# Reading a Basic, Greasy Surface: A Nanobody Against a PemK/MazF Family Toxin

## The problem this site poses

How does a binder grip a surface that is both positively charged and greasy? The target is a bacterial type II toxin-antitoxin system toxin of the PemK/MazF family, a family whose members typically cut RNA. Its site mixes basic residues (Lys23, Arg25, Lys48, Lys73, Arg93) with hydrophobic ones (Leu11, Ile24, Pro26, Ile74, Leu92, Leu95). A good partner has to offer acids to the first group and nonpolar side chains to the second, each in its proper place.

Every structure and binding verdict here is computed, not measured.

The target sequence is: MLRKTKRKIVLAPFPFDDLSSDKIRPALRLTRIIGTHRQTVLAYITSKVPPSPLTSDLILDSSHPDFALTGLKITSTLRIHLLYTIANDHILRELGELPPAFDAEVDERLRSLFELAS

The binder is a nanobody, numbered sequentially along the chain shown. The starting design, which serves as the first template, is: QVQLQESGGGLEQAGDSLRLSCAASGLTSDSAYMGWFRQAPGKEREFVAYIELRDNKRYYTNSVKGRFTISRDNAKNTVYLQMNSLKPEDTAVYYCARFEPIKGSNPFEFDIYWGQGTQVTVSS

Predicted starting complex, target first:
């Protein structure tokens, strides 16, 4: 049985489907370091607030009293359906952490995304 | 358009030192970062070090802390990687990288521009 990992907000490469350039952006680290290849699963964070957010979107509102814990500078959207696996050594730095007030909302969105029993 | 030119690679023995240089040209933001990645044969390109040009904050991957130092010149056009106490596992192609902020995005979203790479080989 695995211990629940503290969710950090990190700066990391995000190879998008476009081959024109690599990008560096914030992401939420969801898992512990896994296996001999030392991998972890990240969820995408963007500064764009979609006009019709999906049920898997979580708005990290800059007006929230604990927003500063994230290390982000402006309201951002955590897109929980956009997951990717990265070697932990590719992470450039930690920016902050997910405020505890959002833990249950992330859990619910992950459970719903994967259609898991509550 | 940002252009990057690396120099200073070569063949060294374990324990030796080597200094890499990367000269940047083109329009550049002082909110940009510059740094170094490396790619060993059969491996993915990995982060080595970077410097925030606005604040001079420096970041290193764990395997090089205490051995490598990133720095820049006063004109902010050239970034250096001083590599001390070289090990055979440092053998790789070293790429200069510039992280340019994406206009209209949060300040932690960047496009990456790459140099051509310079070979560093460390024999035991």
């Amino acid at each position: 049985m695995l211990r629940k990992t503290k969710r950090k907000i990190v700066l990391a490469p995000f190879p998008f489907d476009d081959l024109s350039s690599d990008k560096i952006r914030p992401a939420l680290r969801l898992t512990r370091i896994i296996g001999t290849h030392r991998q972890t699963v990240l969820a995408y964070i963007t500064s764009k607030v979609p006009p019709s957010p999906l049920t898997s979107d979580l708005i990290l509102d800059s007006s929230h009293p604990d927003f500063a814990l994230t290390g982000l500078k402006i309201t951002s959207t955590l897109r929980i359906h956009l997951l990717y696996t990265i070697a932990n050594d590719h992470i450039l730095r930690e920016l902050g952490e997910l405020p505890p007030a959002f833990d249950a909302e992330v859990d619910e969105r992950l459970r719903s995304l994967f259609e898991l029993a509550s | 358009q940002v252009q990057l030119q690396e120099s200073g690679g070569g063949l060294e023995q374990a324990g030796d030192s080597l200094r890499l240089s990367c000269a940047a040209s083109g329009l550049t933001s002082d909110s940009a970062y510059m740094g170094w990645f490396r790619q060993a044969p059969g491996k993915e390109r990995e982060f080595v070090a970077y410097i925030e040009l606005r604040d001079n904050k420096r970041y290193y991957t764990n395997s090089v802390k205490g051995r490598f130092t990133i720095s820049r010149d006063n004109a902010k056009n050239t970034v250096y990687l001083q590599m001390n106490s070289l090990k055979p596992e440092d053998t790789a192609v070293y790429y200069c990288a510039r992280f340019e902020p994406i206009k209209g995005s949060n300040p932690f979203e960047f496009d990456i521009y790459w140099g051509q790479g310079t070979q560093v080989t460390v024999s035991s």

In the starting model, most of the contacts come from the binder's third loop, CDR3. Its Glu109 and Asp111 pair with target Arg25 and Lys23, Phe108 and Phe110 lie against hydrophobic residues, and the backbone of Phe110 and Ile112 hydrogen-bonds to the target. CDR2 adds Tyr50, Glu52 and Tyr59 around target Leu92 and Arg93.

## The end of CDR3: positions 111 and 112

Q: Asp111 sits near the end of CDR3. What happens if its side chain grows by one carbon but keeps its charge, as in p.Asp111Glu?

A: The substitution is predicted to impair binding, so the template stays as it is. Asp111 forms a salt bridge with target Lys23, whereas Glu111 makes only marginal contact with Ser21, Asp22 and Lys23. Elsewhere, binder Glu44 loses its packing on His90, and Glu109 loses a hydrogen bond to the backbone of Ser47. Since the charge is unchanged, the longer side chain probably suits this spot less well.

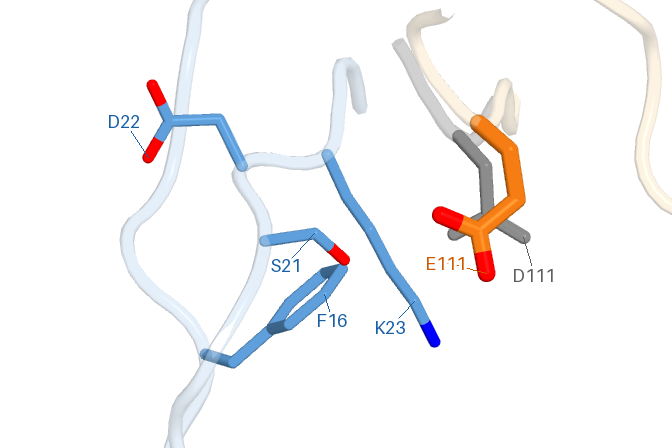
p.Asp111Glu, with the old side chain in gray, the new one in orange and target residues Phe16, Ser21, Asp22 and Lys23 in blue. Here and below, any dashes link polar atoms that lie close in one sampled model; the text counts only contacts that most of the models share.

Q: Next door, what does trimming a single carbon do in p.Ile112Val?

A: This step is predicted to improve binding, and Val112 is carried forward in the template. The residue's own contacts do not explain the gain: before and after, it shares a backbone hydrogen bond with Asp22 and packs on Asp22, Lys23 and Ile24. The changes lie elsewhere. Phe99 now packs on Ile24, Glu44 leaves His90, and Glu46 no longer sits close to the like-charged Asp89, which may ease some repulsion.

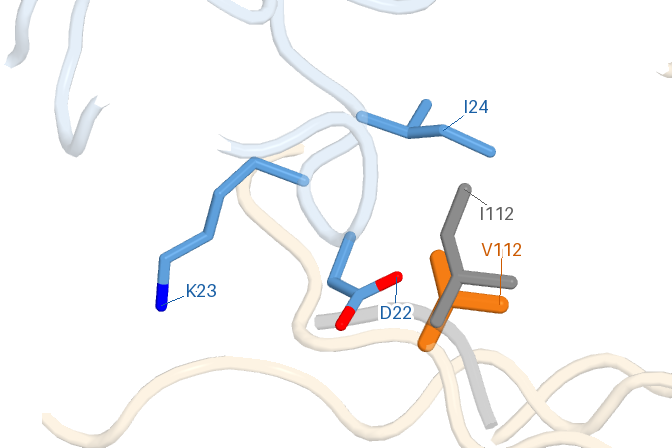
p.Ile112Val beside target residues Asp22, Lys23 and Ile24.

Q: What if both neighbors change at once, with p.Asp111Gly removing a side chain and p.Val112Ile restoring the earlier isoleucine?

A: The pair is predicted to impair binding severely, and the template keeps Asp111 and Val112. The model places neither new residue reliably, so their contacts cannot be read. What is at stake is the Asp111 salt bridge with Lys23, and the backbone hydrogen bond and packing of Val112. Isoleucine is already part of the starting design, so the loss of the acid is the likelier burden, though this step does not isolate it.

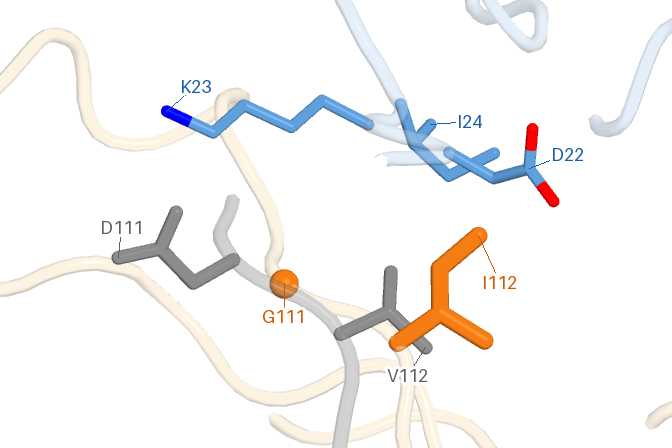
p.Asp111Gly and p.Val112Ile near target residues Asp22, Lys23 and Ile24.

## The first half of CDR3: positions 99 and 102

Q: Two hydrophobic residues change here: p.Phe99Leu swaps an aromatic ring for a smaller side chain, and p.Ile102Glu introduces an acid. How does the pair fare?

A: Together they are predicted to improve binding, and both enter the template. Phe99 packs on Ile24 and Leu92, while Leu99 keeps only Ile24. Ile102 packs on Lys23, while Glu102 forms salt bridges with Lys23, Arg25 and Lys48. An acid among basic residues is a plausible source of the gain, but the two substitutions are not separated. There is a cost too, as Glu109 gives up its salt bridge with Arg25.

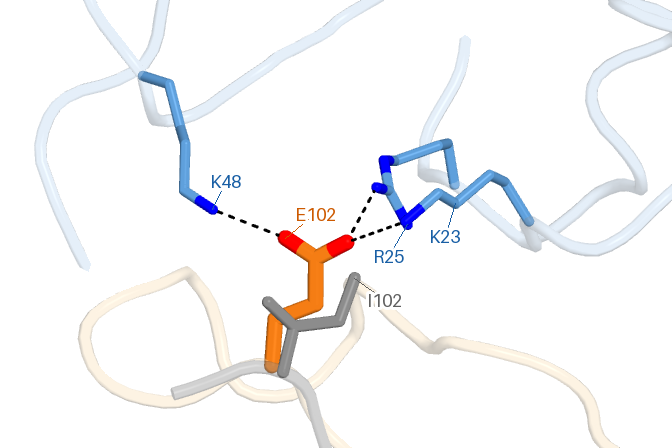
p.Ile102Glu among target residues Lys23, Arg25 and Lys48.

## The CDR3 tip and CDR1: positions 107 and 30

Q: Pro107 lies at the tip of CDR3, and Asp30 in CDR1. What do p.Pro107Gly and p.Asp30Ser do together?

A: Predicted binding is essentially unchanged, and the template is not replaced. Pro107 packs on target Lys73, and Gly107 has no steady contact there. Position 30 touches nothing steadily in either form. Asn106 gains packing on Ser47 while Val112 loses Lys23, so small gains and losses may roughly cancel.

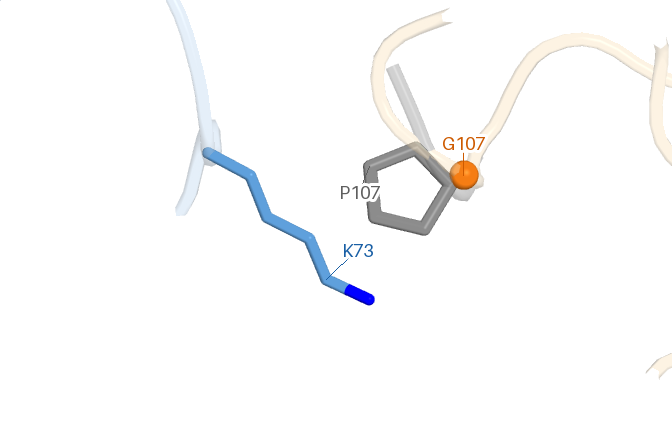
p.Pro107Gly and target residue Lys73.

## The center of the CDR3 contact: position 110

Q: Phe110 packs among target residues. What does one added hydroxyl group do in p.Phe110Tyr?

A: It is predicted to impair binding severely, and phenylalanine stays. Yet Tyr110 keeps every contact of Phe110: packing on Leu11 and Ile24, and backbone hydrogen bonds to Ile24 and Arg25. Around it, Glu109 loses its packing on Thr46 and Ser47. The contacts alone do not account for so large a drop, although a polar hydroxyl may be poorly suited to hydrophobic surroundings.

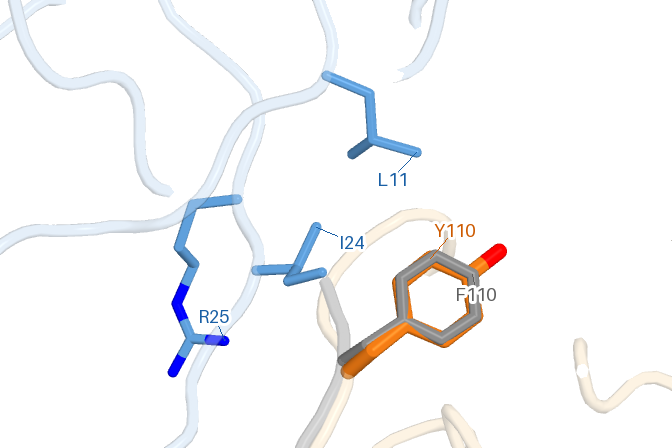
p.Phe110Tyr near target residues Leu11, Ile24 and Arg25.

## The acids of CDR3: positions 102 and 111

Q: What if two acidic side chains lose their charge together, through p.Glu102Pro and p.Asp111Asn?

A: The pair is predicted to impair binding severely, and both acids remain in the template. Glu102 bridges to Lys23, Arg25 and Lys48, but Pro102 has no steady contact. At position 111, a salt bridge with Lys23 becomes a hydrogen bond. Losing negative charge opposite basic residues plausibly hurts, though the share of each substitution is unknown. Glu109 regains a salt bridge with Arg25, without rescuing the prediction.

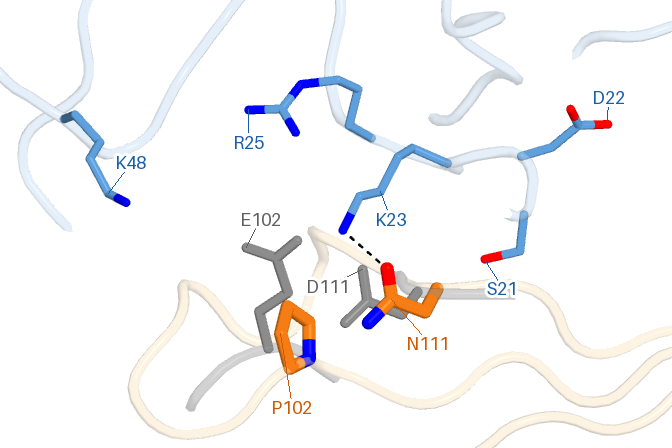
p.Glu102Pro and p.Asp111Asn near target residues Ser21, Asp22, Lys23, Arg25 and Lys48.

## CDR2: positions 50, 59 and 54

Q: Two CDR2 tyrosines become aliphatic in p.Tyr50Leu and p.Tyr59Ile. Does the interface need the rings?

A: Predicted binding stays about level, so the tyrosines are kept. Leu50 still packs on Leu92, as Tyr50 does, and Ile59 moves from Arg93 to Leu92. Glu52 loses its salt bridge with Arg93, while Tyr33 gains a hydrogen bond to that same arginine. Nonpolar side chains can evidently serve Leu92 in the model, which may offset the weaker hold on Arg93.

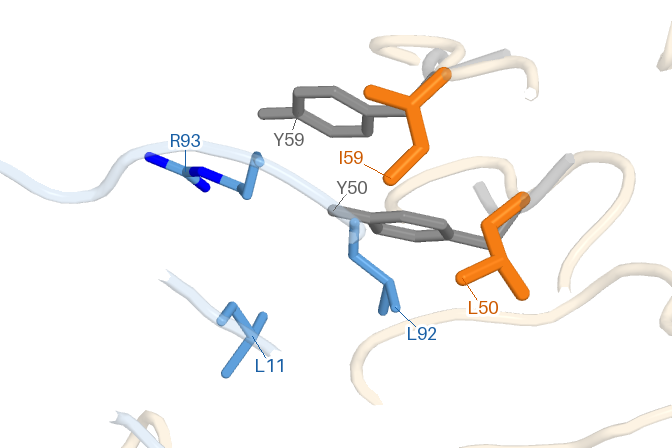
p.Tyr50Leu and p.Tyr59Ile around target residues Leu11, Leu92 and Arg93.

Q: Now p.Arg54Ser in CDR2 joins p.Pro107Gly at the CDR3 tip. What does this combination do?

A: It is predicted to impair binding severely, and the template holds. Arg54 has no steady target contact, and neither does Ser54. Gly107 trades packing on Lys73 for faint contact with Ser47, Lys73 and Ile74. Phe108 even gains packing on Pro26, and Glu109 a hydrogen bond to Thr46. The contacts do not explain the result. The same glycine is nearly neutral beside p.Asp30Ser, so it does not look harmful in every setting.

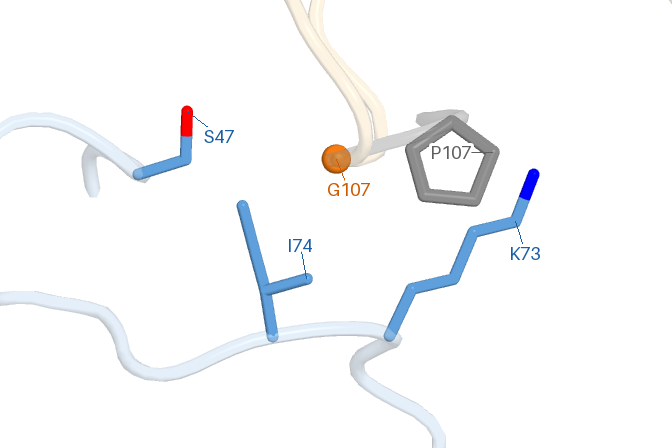
p.Pro107Gly near target residues Ser47, Lys73 and Ile74.

## The middle of CDR3: positions 100 and 105

Q: p.Glu100Lys reverses a charge, and p.Ser105Thr adds a methyl group. What is the joint effect?

A: The pair is predicted to improve binding, and Lys100 and Thr105 join the template. Position 100 has no steady target contact before or after. Ser105 hydrogen-bonds to Lys48, whereas Thr105 packs on it, perhaps helped by the extra methyl group. Farther off, Tyr50 gains packing and a hydrogen bond to Arg93, and Asn106 gains a hydrogen bond to the backbone of Ile74. Against that, Glu102 loses Lys23 and Leu99 loses Ile24. Credit cannot be divided between the substitutions.

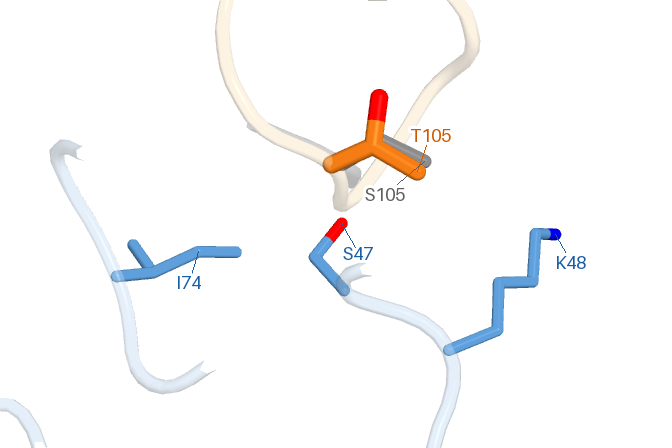
p.Ser105Thr near target residues Ser47, Lys48 and Ile74.

## Position 110 in the company of CDR1, CDR2 and CDR3

Q: The template has changed since tyrosine was placed at position 110. How does p.Phe110Tyr behave in this new setting?

A: It is again predicted to impair binding severely, and Phe110 stays. Tyr110 keeps the packing on Ile24 and the backbone hydrogen bonds to Ile24 and Arg25, and even adds Leu11. Meanwhile Tyr50 loses its packing and hydrogen bond to Arg93, a loss that may contribute, although Tyr33 picks up a hydrogen bond there.

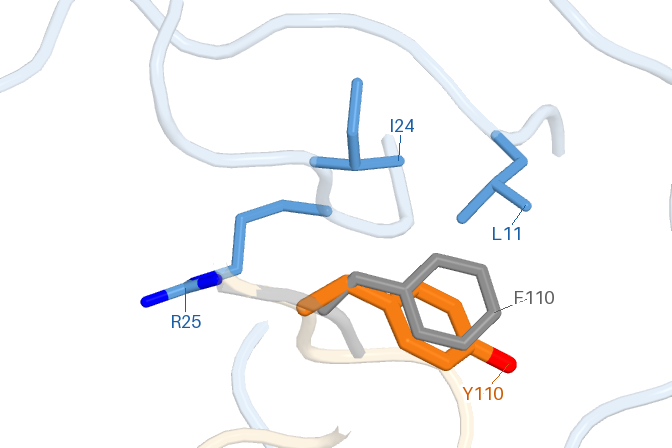
p.Phe110Tyr in the updated template, with target residues Leu11, Ile24 and Arg25.

Q: Does a partner in CDR2 alter the picture, with p.Arg58Thr alongside p.Phe110Tyr?

A: This combination is also predicted to impair binding severely, leaving the template unchanged. Position 58 has no steady contact as arginine or threonine. Tyr110 again adds Leu11 to its contacts, while Tyr50 loses Arg93 and Asn106 loses a hydrogen bond to the backbone of Lys73. As tyrosine is damaging by itself, it probably accounts for much of the drop.

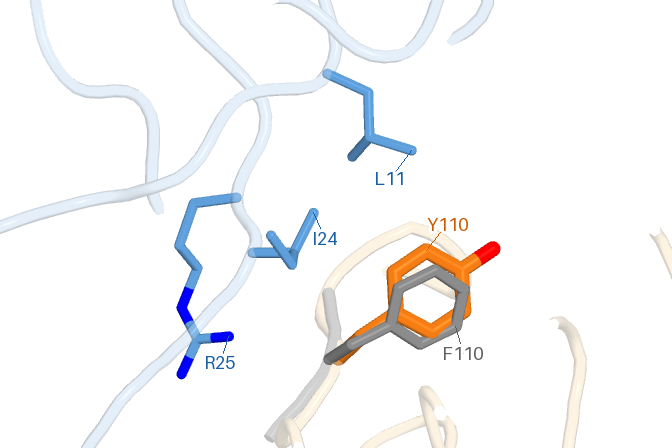
p.Phe110Tyr, made together with p.Arg58Thr, near target residues Leu11, Ile24 and Arg25.

Q: And with p.Asp55Asn, another CDR2 substitution, beside p.Phe110Tyr?

A: Binding is once more predicted to be severely impaired, so neither substitution is kept. Asp55 and Asn55 both lack steady target contact. Phe108 gains packing on Lys73, but Tyr50 lets go of Arg93 and Asn106 of the Lys73 backbone. Nothing in the contacts suggests that Asn55 compensates for Tyr110.

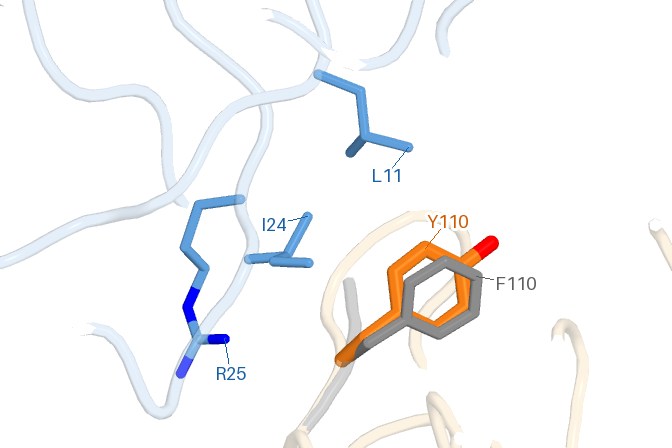
p.Phe110Tyr, made together with p.Asp55Asn, near target residues Leu11, Ile24 and Arg25.

Q: What about a CDR1 partner, p.Met34Ile, with p.Phe110Tyr?

A: The prediction is a severe impairment, and the template survives. Position 34 makes no steady target contact in either form. Tyr50 exchanges its contacts with Arg93 for a hydrogen bond to the backbone of Leu92, and Glu102 loses its salt bridge with Lys48. That lost charge pairing may add to the burden of Tyr110.

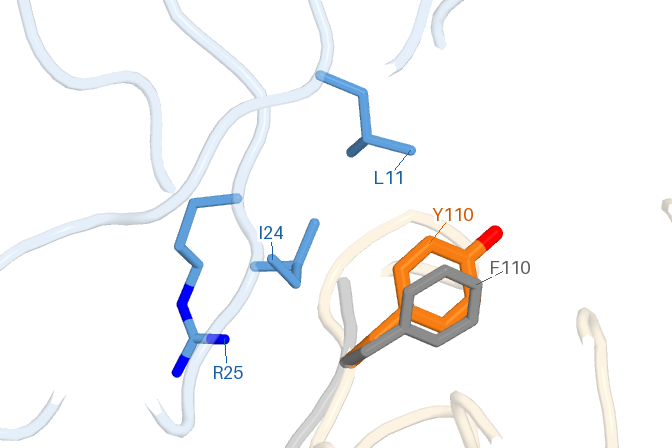
p.Phe110Tyr, made together with p.Met34Ile, near target residues Leu11, Ile24 and Arg25.

Q: Instead of adding a group at 110, p.Phe110Gly removes the side chain, while p.Gly104Asn adds one nearby. What follows?

A: The pair is predicted to impair binding, and the template is retained. Gly110 keeps the backbone hydrogen bonding with Ile24 but loses the packing on Ile24 and the backbone hydrogen bond to Arg25. Asn104, like Gly104, only grazes Ser47 and Ile74. Glu102 also loses Lys48. Loss of the hydrophobic ring is a likely contributor, though the pairing leaves some doubt.

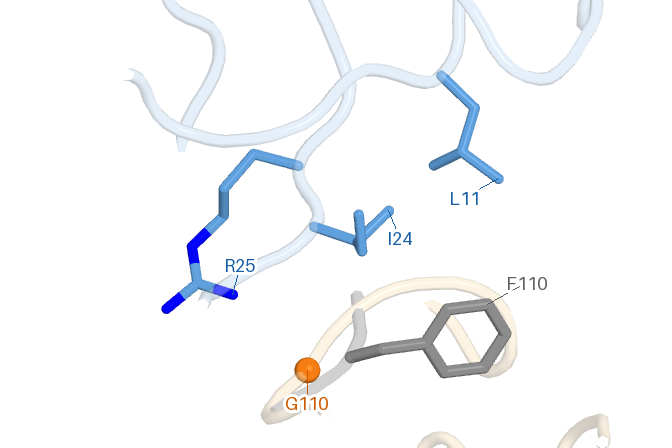
p.Phe110Gly near target residues Leu11, Ile24 and Arg25.

Q: Does p.Asp30Ser in CDR1 change the outcome of p.Phe110Tyr?

A: No: binding is predicted to be severely impaired, and the template remains. Position 30 still has no steady contact. Here Tyr110 loses its backbone hydrogen bond to Arg25, Tyr50 loses Arg93, and framework residue Thr61 loses a hydrogen bond to the backbone of Asp89. Tyrosine again looks like the main liability, since serine at position 30 is nearly neutral in its earlier pairing.

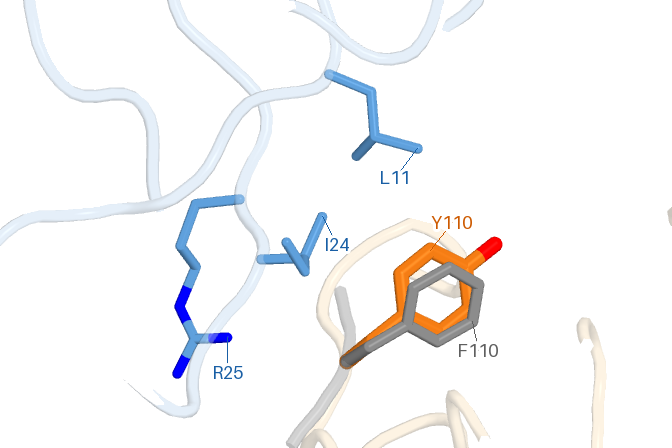
p.Phe110Tyr, made together with p.Asp30Ser, near target residues Leu11, Ile24 and Arg25.

Q: p.Phe110Met offers a flexible nonpolar side chain, and p.Asp111Glu lengthens the neighboring acid. Can this pair serve?

A: It is predicted to impair binding, so Phe110 and Asp111 stay. Met110 keeps all the contacts of Phe110. Asp111, which now bridges to both Lys23 and Arg25, gives way to a Glu111 that holds only Lys23. The lost pairing with Arg25 is a plausible cause, and glutamate is unfavorable here by itself on the first template. Methionine's own effect stays unresolved.

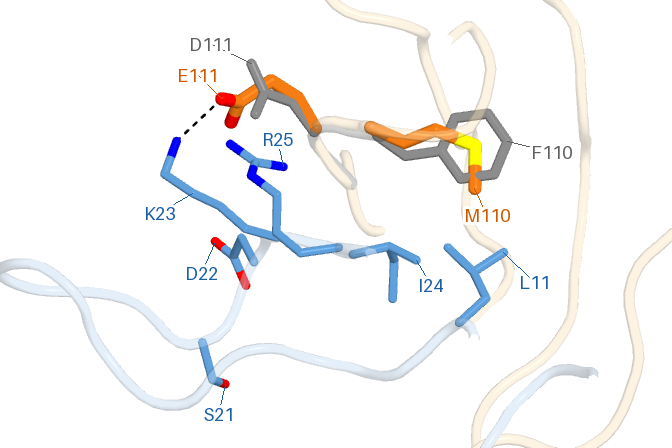
p.Phe110Met and p.Asp111Glu near target residues Leu11, Ser21, Asp22, Lys23, Ile24 and Arg25.

## The CDR3 tip: positions 106 and 108

Q: Two large aromatic residues go in at the tip, through p.Asn106Trp and p.Phe108Trp. What do they bring?

A: They are predicted to impair binding severely, and the template is kept. Asn106 hydrogen-bonds through its backbone to Ser47, and through its side chain to Ser76 and the backbone of Lys73 and Ile74. Trp106 loses all of this and only brushes Lys73. Trp108 keeps the packing on Leu11, Pro26, Leu72 and Leu95 and adds a hydrogen bond to the backbone of Gly71. The loss of polar contacts at 106 is the likelier cause, though the two are not tested apart.

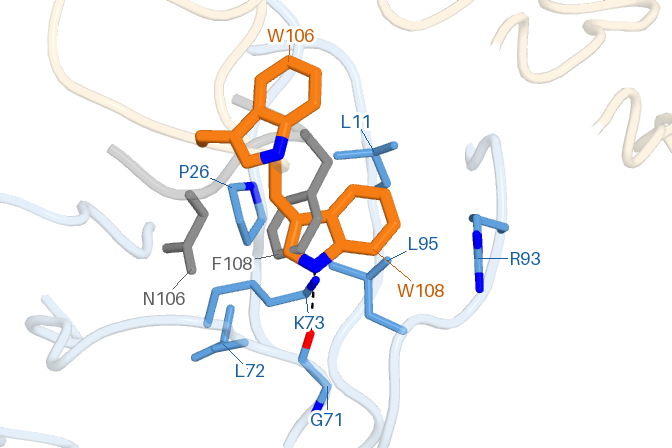
p.Asn106Trp and p.Phe108Trp near target residues Leu11, Pro26, Gly71, Leu72, Lys73, Arg93 and Leu95.

## The resulting design

The best design overall is the template that carries p.Phe99Leu, p.Glu100Lys, p.Ile102Glu, p.Ser105Thr and p.Ile112Val. It is predicted to bind far better than the starting design, though whether it binds in reality is unknown. Its sequence is: QVQLQESGGGLEQAGDSLRLSCAASGLTSDSAYMGWFRQAPGKEREFVAYIELRDNKRYYTNSVKGRFTISRDNAKNTVYLQMNSLKPEDTAVYYCARLKPEKGTNPFEFDVYWGQGTQVTVSS

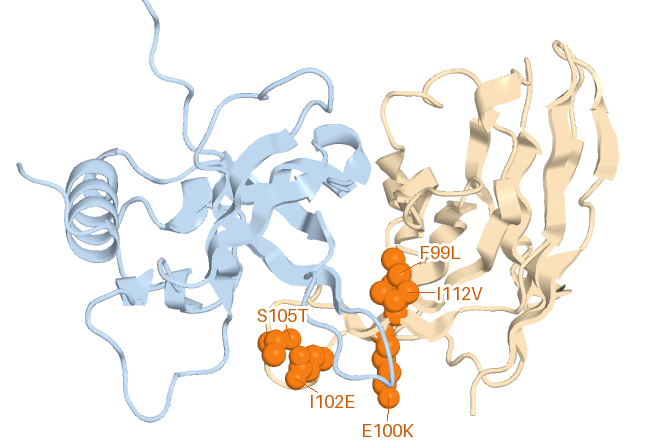
The whole final complex, with the target in pale blue, the binder in pale orange and the side chains that differ from the start as orange spheres.

## What this target wants from a binder

The predictions favor a CDR3 that alternates acids with hydrophobic residues. Position 110 calls for phenylalanine beside Ile24. Tyrosine is strongly unfavorable there, alone or with a partner, even though its contacts look intact. Glycine and methionine also do worse, but only in combinations.

Position 111 favors aspartate, facing Lys23 and Arg25. Glutamate is unfavorable even alone, while glycine and asparagine do badly alongside other changes. At 102 an acid seems to suit Lys48 and its basic neighbors, though glutamate arrives there together with Leu99. Glu109 and Glu52 also pair with arginines in the final model, but neither is tested by substitution.

Valine is favored over isoleucine at 112, for reasons the contacts leave open. Threonine at 105 can pack on Lys48, but shares its credit with Lys100. At the tip, the safer choice is to keep Asn106 for its hydrogen bonds and Phe108 for its hydrophobic packing, as replacing both with tryptophan is strongly unfavorable.

Some positions stay unsettled. Gly107 is nearly neutral in one pairing and part of a severe loss in another. In CDR2, aliphatic residues at 50 and 59 roughly match the tyrosines on an earlier template, but in the final model Tyr50 also hydrogen-bonds to Arg93, so that tolerance may not carry over.

What to avoid, then, is a polar group added at 110, lost or poorly placed negative charge opposite the lysines and arginines, and bulk that displaces the hydrogen bonds of Asn106. The broader lesson is that keeping a contact does not guarantee keeping the predicted binding.